# A nanobody against the HigA antidote protein, edit by edit

Target, a bacterial HigA family addiction module antidote protein: MRQVRSSNANRTLTRRPTTPGEILSEEFLRPLRMTQKQLADHLGCDVKVVNRIVNGRTSVTAEMALRLAASFRTTPEFWLNAQKAVDLYDARARVRRLPRPLRLAS

Starting nanobody (VHH): QLQLVESGGGLVQAGGSLRLSCTASGRAHTMGWFRQGPGKEREFVALIFGRSGSTYYADSVKGRFTISRDNAKNTLYLQMNSLKSEDTAVYYCAAAVIAAVGMEDYDYWGKGTRVTVSS

Predicted structure:
Amino acid sequence: MRQVRSSNANRTLTRRPTTPGEILSEEFLRPLRMTQKQLADHLGCDVKVVNRIVNGRTSVTAEMALRLAASFRTTPEFWLNAQKAVDLYDARARVRRLPRPLRLAS
Amino acid sequence: QLQLVESGGGLVQAGGSLRLSCTASGRAHTMGWFRQGPGKEREFVALIFGRSGSTYYADSVKGRFTISRDNAKNTLYLQMNSLKSEDTAVYYCAAAVIAAVGMEDYDYWGKGTRVTVSS
């Protein structure tokens, strides 16, 4: 089985970036055998907050990025950059035309 | 005990390319590249997660460097294109048995391979 995905074969069919919630679930919670409830208790928040992030229904805010970074010993920027990638991807699907660059003053 | 051996470093002109390799003695979950330039602290370059294969890059290398791994060979790669003088550093391969992002989370480190980018 191939372990490396061919990016050239998929360039015109670019897939949605892995969300911070998917990363949290697949790369942190699952390997640690930690439930969403256990994480929510650790963070001092309602489990619905964690659930919405995991399912991609809520963005990771700067405050949550700080809390995740402290909890998992990452940088806050790791979480925010993952969120930024998803947000830009989604915005490009909605924005049909971009404004033209502003003209230099004359 | 996981052992990591980097190779592929050398002298290259600005604008050039190099490919770094890191052979691991066994499987790891997260693997990554870090670097330390002259007079600087060691900094993150790129990582690849074991479960999803998701990759993340430092802003300074995004679009120019590509991390990949060949799990059958237990080998991590870093393709470095459009090299700049500020990319001059010792490059370290790192691995962790669980998910890792920060330098403190990596359990195993190679001895490094030097990349010098001349202008």
């Amino acid at each position: 089985m191939r372990q490396v995905r061919s990016s050239n074969a998929n360039r015109t069919l670019t897939r949605r970036p892995t969300t911070p919630g998917e990363i949290l679930s697949e790369e942190f919670l699952r390997p640690l055998r930690m439930t969403q409830k256990q994480l929510a208790d650790h963070l001092g928040c309602d489990v619905k907050v964690v659930n919405r992030i995991v399912n991609g229904r809520t963005s990771v805010t700067a405050e949550m990025a700080l809390r995740l970074a402290a909890s998992f010993r990452t940088t806050p920027e790791f979480w925010l950059n993952a969120q930024k990638a998803v947000d830009l991807y989604d915005a490009r699907a909605r924005v049909r035309r971009l404004p033209r660059p502003l003209r230099l003053a004359s | 005990q996981l052992q990591l051996v980097e190779s592929g470093g050398g002298l290259v002109q600005a604008g050039g390319s190099l490919r770094l390799s890191c052979t691991a003695s066994g499987r790891a979950h997260t693997m990554g590249w870090f670097r330390q330039g002259p007079g600087k602290e060691r900094e993150f370059v790129a990582l690849i997660f074991g479960r999803s294969g998701s990759t993340y890059y430092a802003d300074s290398v995004k679009g120019r460097f590509t991390i990949s791994r060949d799990n059958a060979k237990n080998t991590l790669y870093l393709q470095m294109n459009s090299l700049k003088s500020e990319d001059t550093a010792v490059y370290y391969c790192a691995a962790a048995v669980i998910a890792a992002v920060g330098m403190e989370d990596y359990d195993y480190w190679g001895k490094g391979t030097r990349v010098t980018v001349s202008s």

The site is built from two stretches of the target. One has Thr18 in a loop, followed by a helical segment carrying the acidic Glu26 and Glu27, the basic Arg30, and the nonpolar Ile23, Phe28, Pro31 and Leu32. The other runs from a loop at Arg73, Thr74 and Thr75 into a helix with Glu77, Phe78 and Asn81.

In the starting complex, the binder's His29 in CDR1 and Arg51 and Ser52 in CDR2 hydrogen-bond to target Glu27. The binder's Phe49, Tyr56 and Val101 gather around target Phe78. Numbering is sequential along each chain and follows no antibody scheme.

The structures and all effects on binding are a prediction model's presumably reasonable guesses, and none has been measured. Each variant is made from the parent, meaning the best design so far, and is compared with it.

## CDR2 and CDR3 along the target stretch from Thr18 to Leu32

The first variant has glycine in place of Arg51 in the binder's CDR2. The arginine makes a backbone hydrogen bond to target Glu27 and lies against Pro31 and Arg30, close to the latter's like charge. Predicted binding is essentially unchanged, so the parent stays. Glycine keeps only the backbone bond, and the lost packing may be offset by relief from charge repulsion.

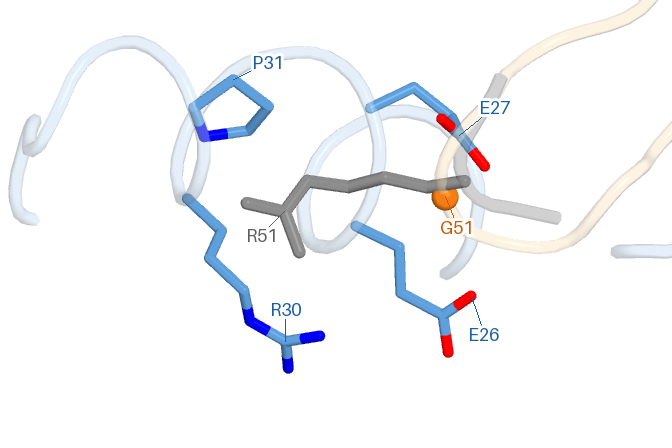
Glycine (orange) in place of Arg51 (gray), with target Glu26, Glu27, Arg30 and Pro31 in blue. Throughout, dashed lines are the polar contacts of just the one model drawn; the discussion ignores those that don't recur across predictions.

In CDR3, the binder's Ala99 rests against target Glu27 and Phe28. Proline in place of Ala99 is predicted to improve binding, and this variant becomes the parent. The ring keeps both contacts and reaches target Leu32, while the binder's Phe49 trades target Ile23 for Phe28. Proline probably fills this nonpolar patch better, and it may also stiffen the loop.

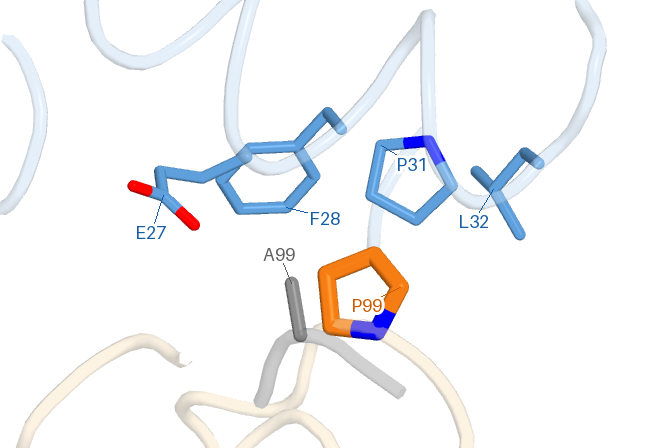
Proline in place of Ala99, beside target Glu27, Phe28, Pro31 and Leu32.

Next comes alanine in place of Ser54, a CDR2 residue that hydrogen-bonds to target Thr18. The modelled interaction gets stronger, and the edit is carried forward. Alanine gives up the bond and nestles against target Thr18 and Ile23. A hydroxyl must shed water to enter an interface, so a plain methyl group may be the better bargain on this partly nonpolar surface.

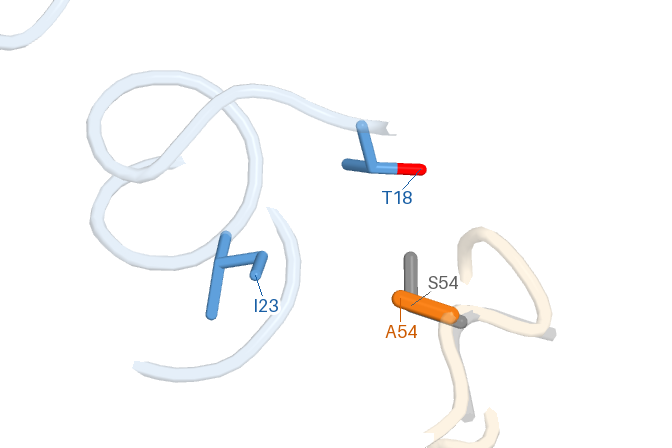
Alanine in place of Ser54, with target Thr18 and Ile23.

In this parent, the binder's Arg51 also engages target Glu26, through packing, a salt bridge and a hydrogen bond to its backbone. Threonine in place of Arg51 is disfavored by the calculation and is dropped. Threonine retains the hydrogen bonds and still touches Glu26, but loses the salt bridge and the reach to target Arg30 and Pro31. Arginine did not pair with Glu26 when glycine was tried, which may explain why shortening it now has a cost.

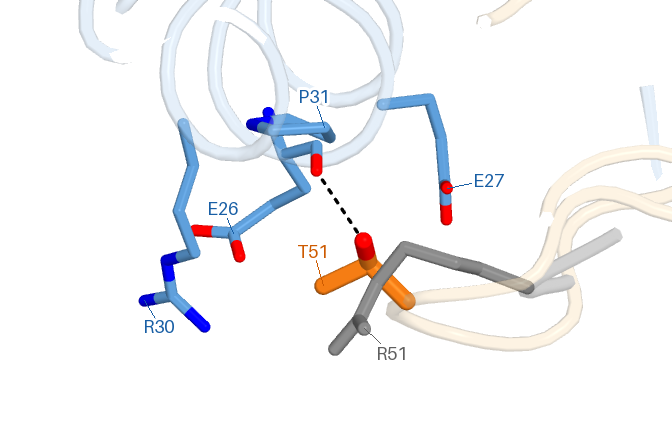
Threonine in place of Arg51, near target Glu26, Glu27, Arg30 and Pro31.

The binder's neighboring Ser52 bonds to target Glu27 through both backbone and side chain. With arginine in place of Ser52, the predicted effect is positive, giving a new parent. The backbone bond survives, and the long side chain lies along target Glu26 and forms a salt bridge with it. The binder's Gly53 adds a backbone bond to Glu27. A long, basic residue seems well suited to this acidic edge.

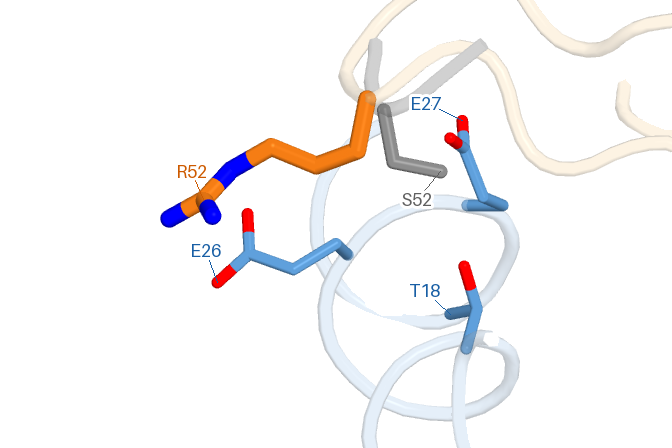
Arginine in place of Ser52, with target Thr18, Glu26 and Glu27.

## The flanks at target Arg73, Glu27 and Leu32

Across the site, Gly102 in CDR3 only grazes target Arg73. Leucine in place of Gly102 is predicted to strengthen binding and is kept. It settles against target Arg73 and Thr74, whose carbon atoms probably offer nonpolar surface that glycine left uncovered. CDR2 adjusts too: Ala54 gains packing and a backbone bond with target Glu27, while Arg51 lets go of target Pro31 and the Glu26 backbone.

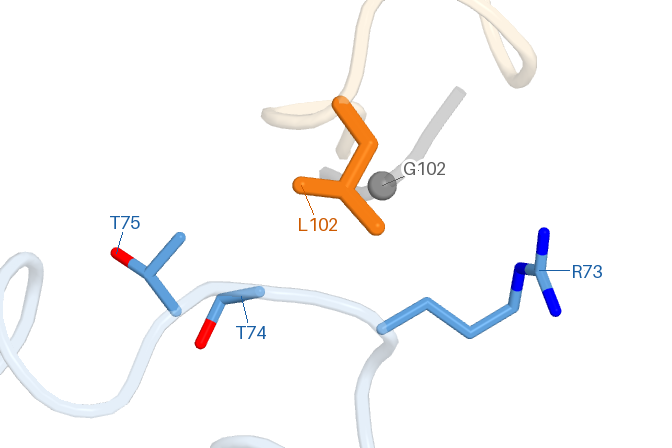
Leucine in place of Gly102, beside target Arg73, Thr74 and Thr75.

Another variant puts methionine in place of Gly53, whose contact is its backbone bond to target Glu27. The calculation is indifferent, and glycine stays. Methionine makes the same bond, but its side chain finds no partner on the target, and the binder's Ala54 loses touch with Glu27.

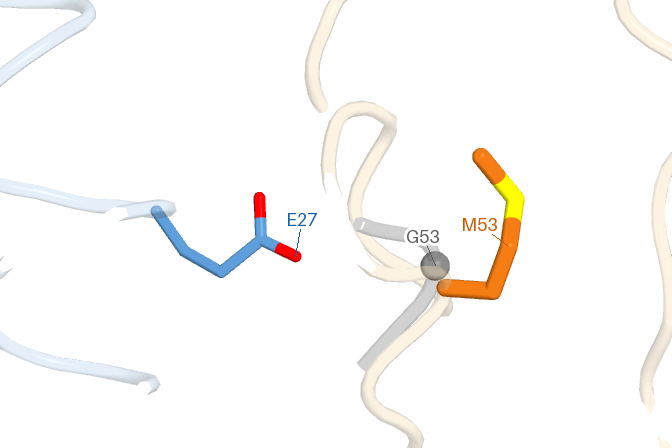
Methionine in place of Gly53, with target Glu27.

The binder's Ile98 leans on target Leu32. Leucine in place of Ile98 leaves the modelled interaction about as strong as before and is not adopted. Leucine meets the same target residue, with small rearrangements nearby, so the branching of the side chain appears to matter little here.

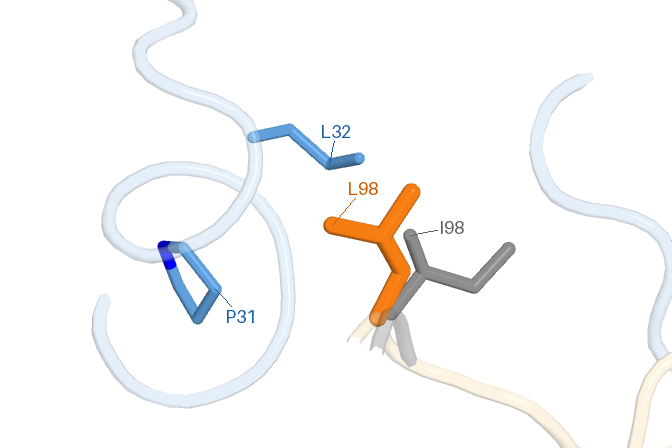
Leucine in place of Ile98, near target Pro31 and Leu32.

## Target Phe28, Phe78 and the adjoining loop

The binder's Phe49 sits between the two target stretches, touching Glu27, Phe28 and Phe78. Methionine in place of Phe49 is predicted to impair binding severely, so phenylalanine stays. Methionine touches the same residues, but the binder's Arg51 loses its packing and salt bridge with target Glu26 and its backbone bond to Glu27. A flexible chain probably cannot match the fit of a flat ring against the target's aromatics, and may support CDR2 less well.

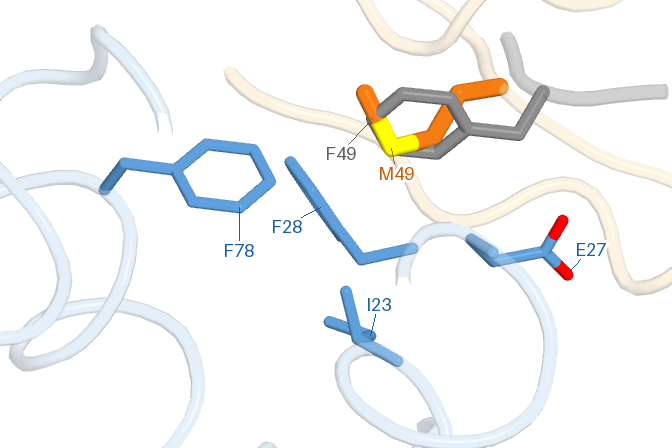
Methionine in place of Phe49, among target Ile23, Glu27, Phe28 and Phe78.

At the adjoining loop, the edit is isoleucine in place of Leu102, which covers target Arg73 and Thr74. The predicted effect is neutral, and the parent keeps leucine. Isoleucine covers the same pair, suggesting that this spot accepts aliphatic bulk of either shape.

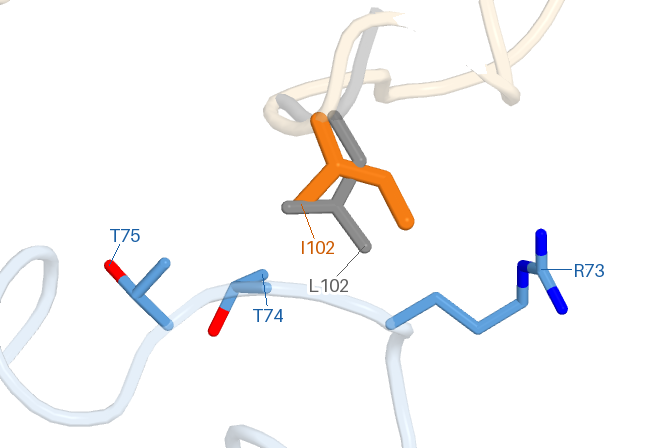
Isoleucine in place of Leu102, with target Arg73, Thr74 and Thr75.

The parent's Pro99 now contacts target Phe28 and Leu32. With phenylalanine in place of Pro99, the modelled interaction gets much weaker, and the variant is set aside. The new ring touches target Phe28 and Phe78, leaving Leu32, and the nanobody shifts on the site. Its Tyr56 picks up contacts with target Phe78 and Asn81, but its His29 comes away from Glu27 and Pro31. The likely reading is that the ring is too large for the original arrangement.

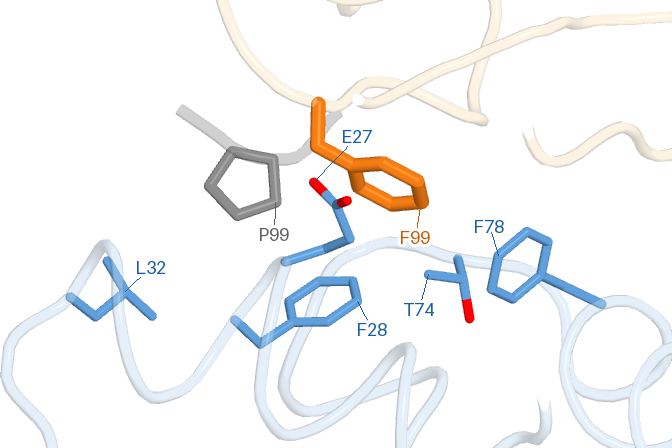
Phenylalanine in place of Pro99, among target Glu27, Phe28, Leu32, Thr74 and Phe78.

Glycine in place of Pro99 takes away the ring that meets target Phe28 and Leu32. This edit is predicted to weaken binding, and proline remains. Glycine forms a backbone-to-backbone hydrogen bond with target Glu27, but the nonpolar contacts go, as do the bonds from the binder's Gly53 and Ala54 to Glu27. Alanine, phenylalanine and glycine all miss Leu32, so proline's advantage plausibly lies in reaching it with a compact, rigid shape.

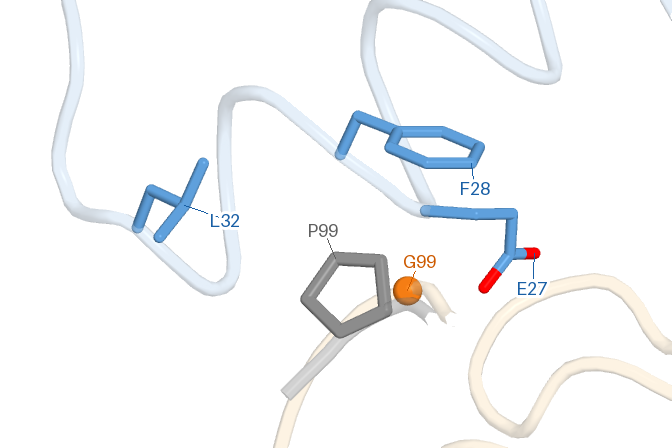
Glycine in place of Pro99, beside target Glu27, Phe28 and Leu32.

Leucine in place of Phe49 puts a branched aliphatic side chain where the ring meets target Glu27, Phe28 and Phe78. The predicted effect is negative, and the parent is unchanged. Leucine reaches only Glu27, and the binder's Tyr56 switches its hydrogen bond from target Asn81 to Thr75. Taken with the methionine variant, this suggests that hydrophobicity alone is not enough and that the ring's size and shape matter.

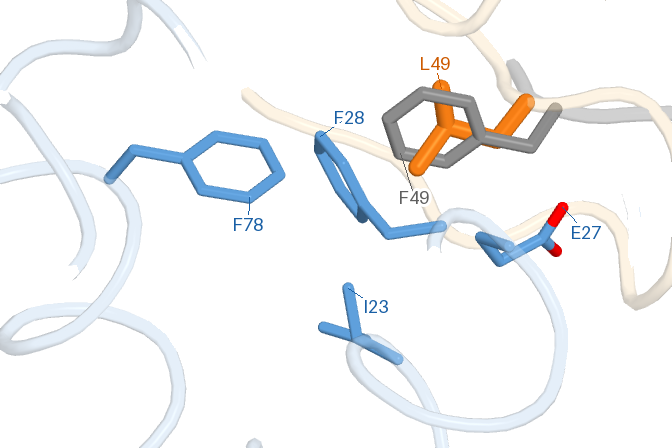
Leucine in place of Phe49, with target Ile23, Glu27, Phe28 and Phe78.

## The charged edges at target Glu26, Glu27 and Arg73

Lysine in place of Gly53 brings a positive charge to a binder position whose backbone bonds to target Glu27. Predicted binding hardly moves, and the edit is not kept. Lysine preserves the backbone bond but forms no salt bridge. As with methionine, the position seems to contribute through its main chain.

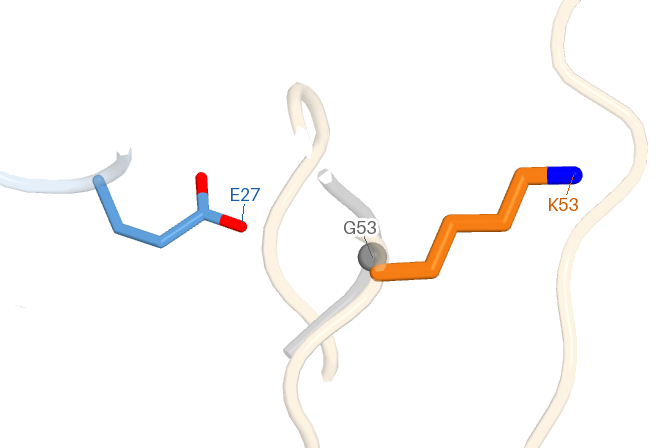
Lysine in place of Gly53, near target Glu27.

The parent's Arg51 lies against target Glu26 and Arg30, pairing with the former's charge, and its backbone bonds to Glu27. Methionine in place of Arg51 is neither favored nor disfavored by the calculation, so arginine stays. Methionine keeps the backbone bond and spans target Glu26, Arg30 and Pro31, shedding both the salt bridge and the repulsion from Arg30. Threonine, in an earlier parent, lacked that reach, so length may count for more than charge once this position engages Glu26.

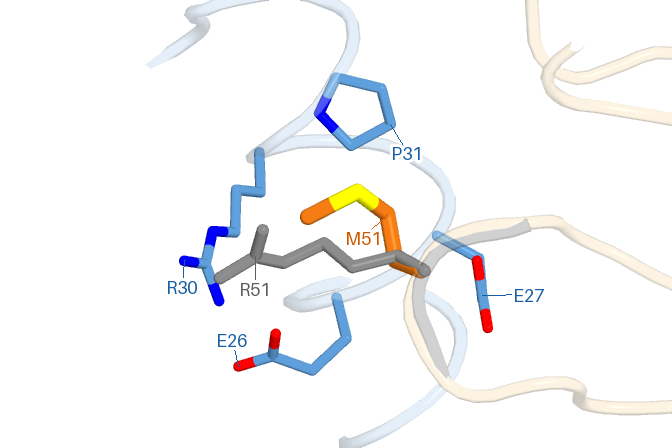
Methionine in place of Arg51, with target Glu26, Glu27, Arg30 and Pro31.

On the CDR3 side, the binder's Glu104 has only a glancing contact with target Arg73. Aspartate in place of Glu104 makes no appreciable difference to predicted binding and is left out. The shorter acid is just as peripheral, so there is probably little to gain or lose.

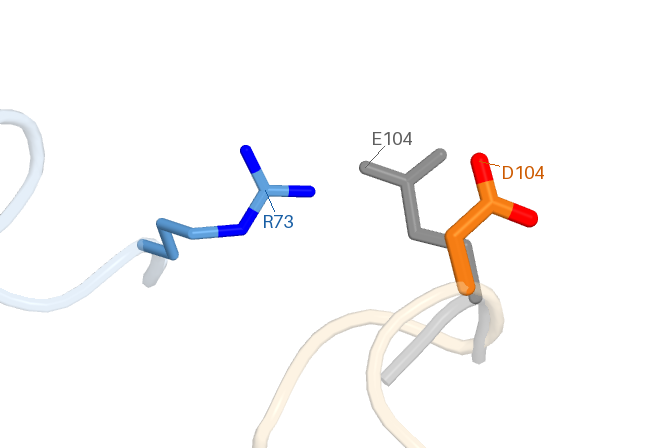
Aspartate in place of Glu104, near target Arg73.

The binder's Asp105 sits against target Arg73 and forms a salt bridge with it. With asparagine in place of Asp105, the modelled interaction holds about steady, and the parent is retained. Asparagine loses the bridge and scarcely reaches Arg73, so the contacts do not explain the result. One possibility is that water competes so well for these charges that their pairing is worth little.

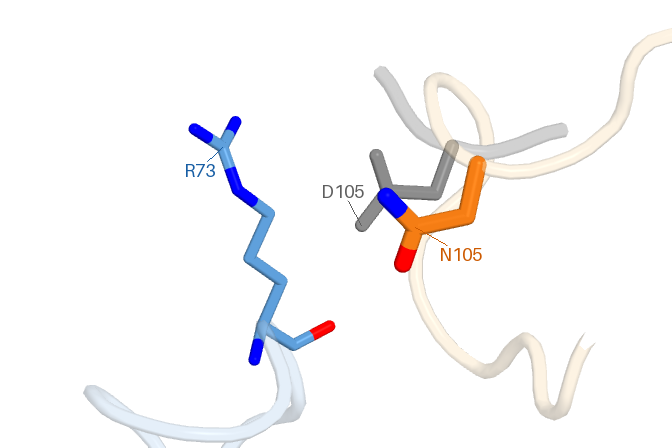
Asparagine in place of Asp105, with target Arg73.

Back in CDR2, Arg52 lies along target Glu26 in a salt bridge and makes a backbone bond to Glu27. Lysine in place of Arg52 is predicted to bind about equally well, and arginine is kept. Lysine preserves the packing and the backbone bond without the bridge. Arginine's advantage over serine may therefore come from length and general positive charge more than from a specific ion pair.

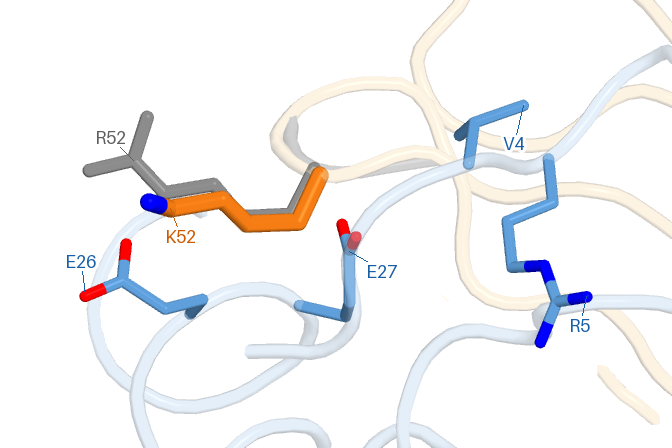
Lysine in place of Arg52, with target Val4, Arg5, Glu26 and Glu27.

## The whole interface

The best design overall has arginine in place of Ser52, alanine in place of Ser54, proline in place of Ala99 and leucine in place of Gly102. It is predicted to bind far better than the starting nanobody, and its interface is modelled with confidence.

Final sequence: QLQLVESGGGLVQAGGSLRLSCTASGRAHTMGWFRQGPGKEREFVALIFGRRGATYYADSVKGRFTISRDNAKNTLYLQMNSLKSEDTAVYYCAAAVIPAVLMEDYDYWGKGTRVTVSS

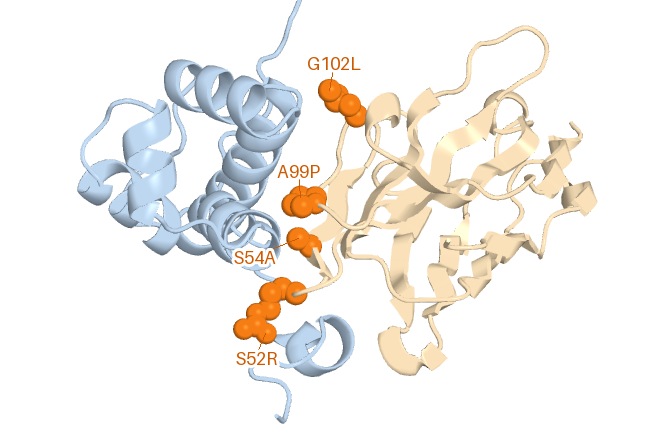
The final complex, with the target in pale blue, the binder in pale orange and the side chains that differ from the start as orange spheres.

The predictions favor a binder that covers the target's Phe28, Leu32 and Phe78 with closely fitting side chains. That means phenylalanine at binder position 49 and proline at 99, with Tyr56, Ile98 and Val101 around them. At the margins, they favor a small nonpolar residue at 54 against target Thr18 and Ile23, and leucine or isoleucine at 102 against target Arg73 and Thr74.

On the acidic side, the favored design holds target Glu27 with the backbone of binder residues 51 to 54 and with His29, and lays a long basic side chain from 52 along target Glu26. Position 51 accepts arginine or methionine. The side chains tried at 53, 98, 104 and 105 make little predicted difference, and the binder's His29, Tyr56 and Val101 remain untested. The calculations argue against threonine at 51, leucine at 49 and glycine at 99, and most strongly against flexible methionine at 49 and bulky phenylalanine at 99.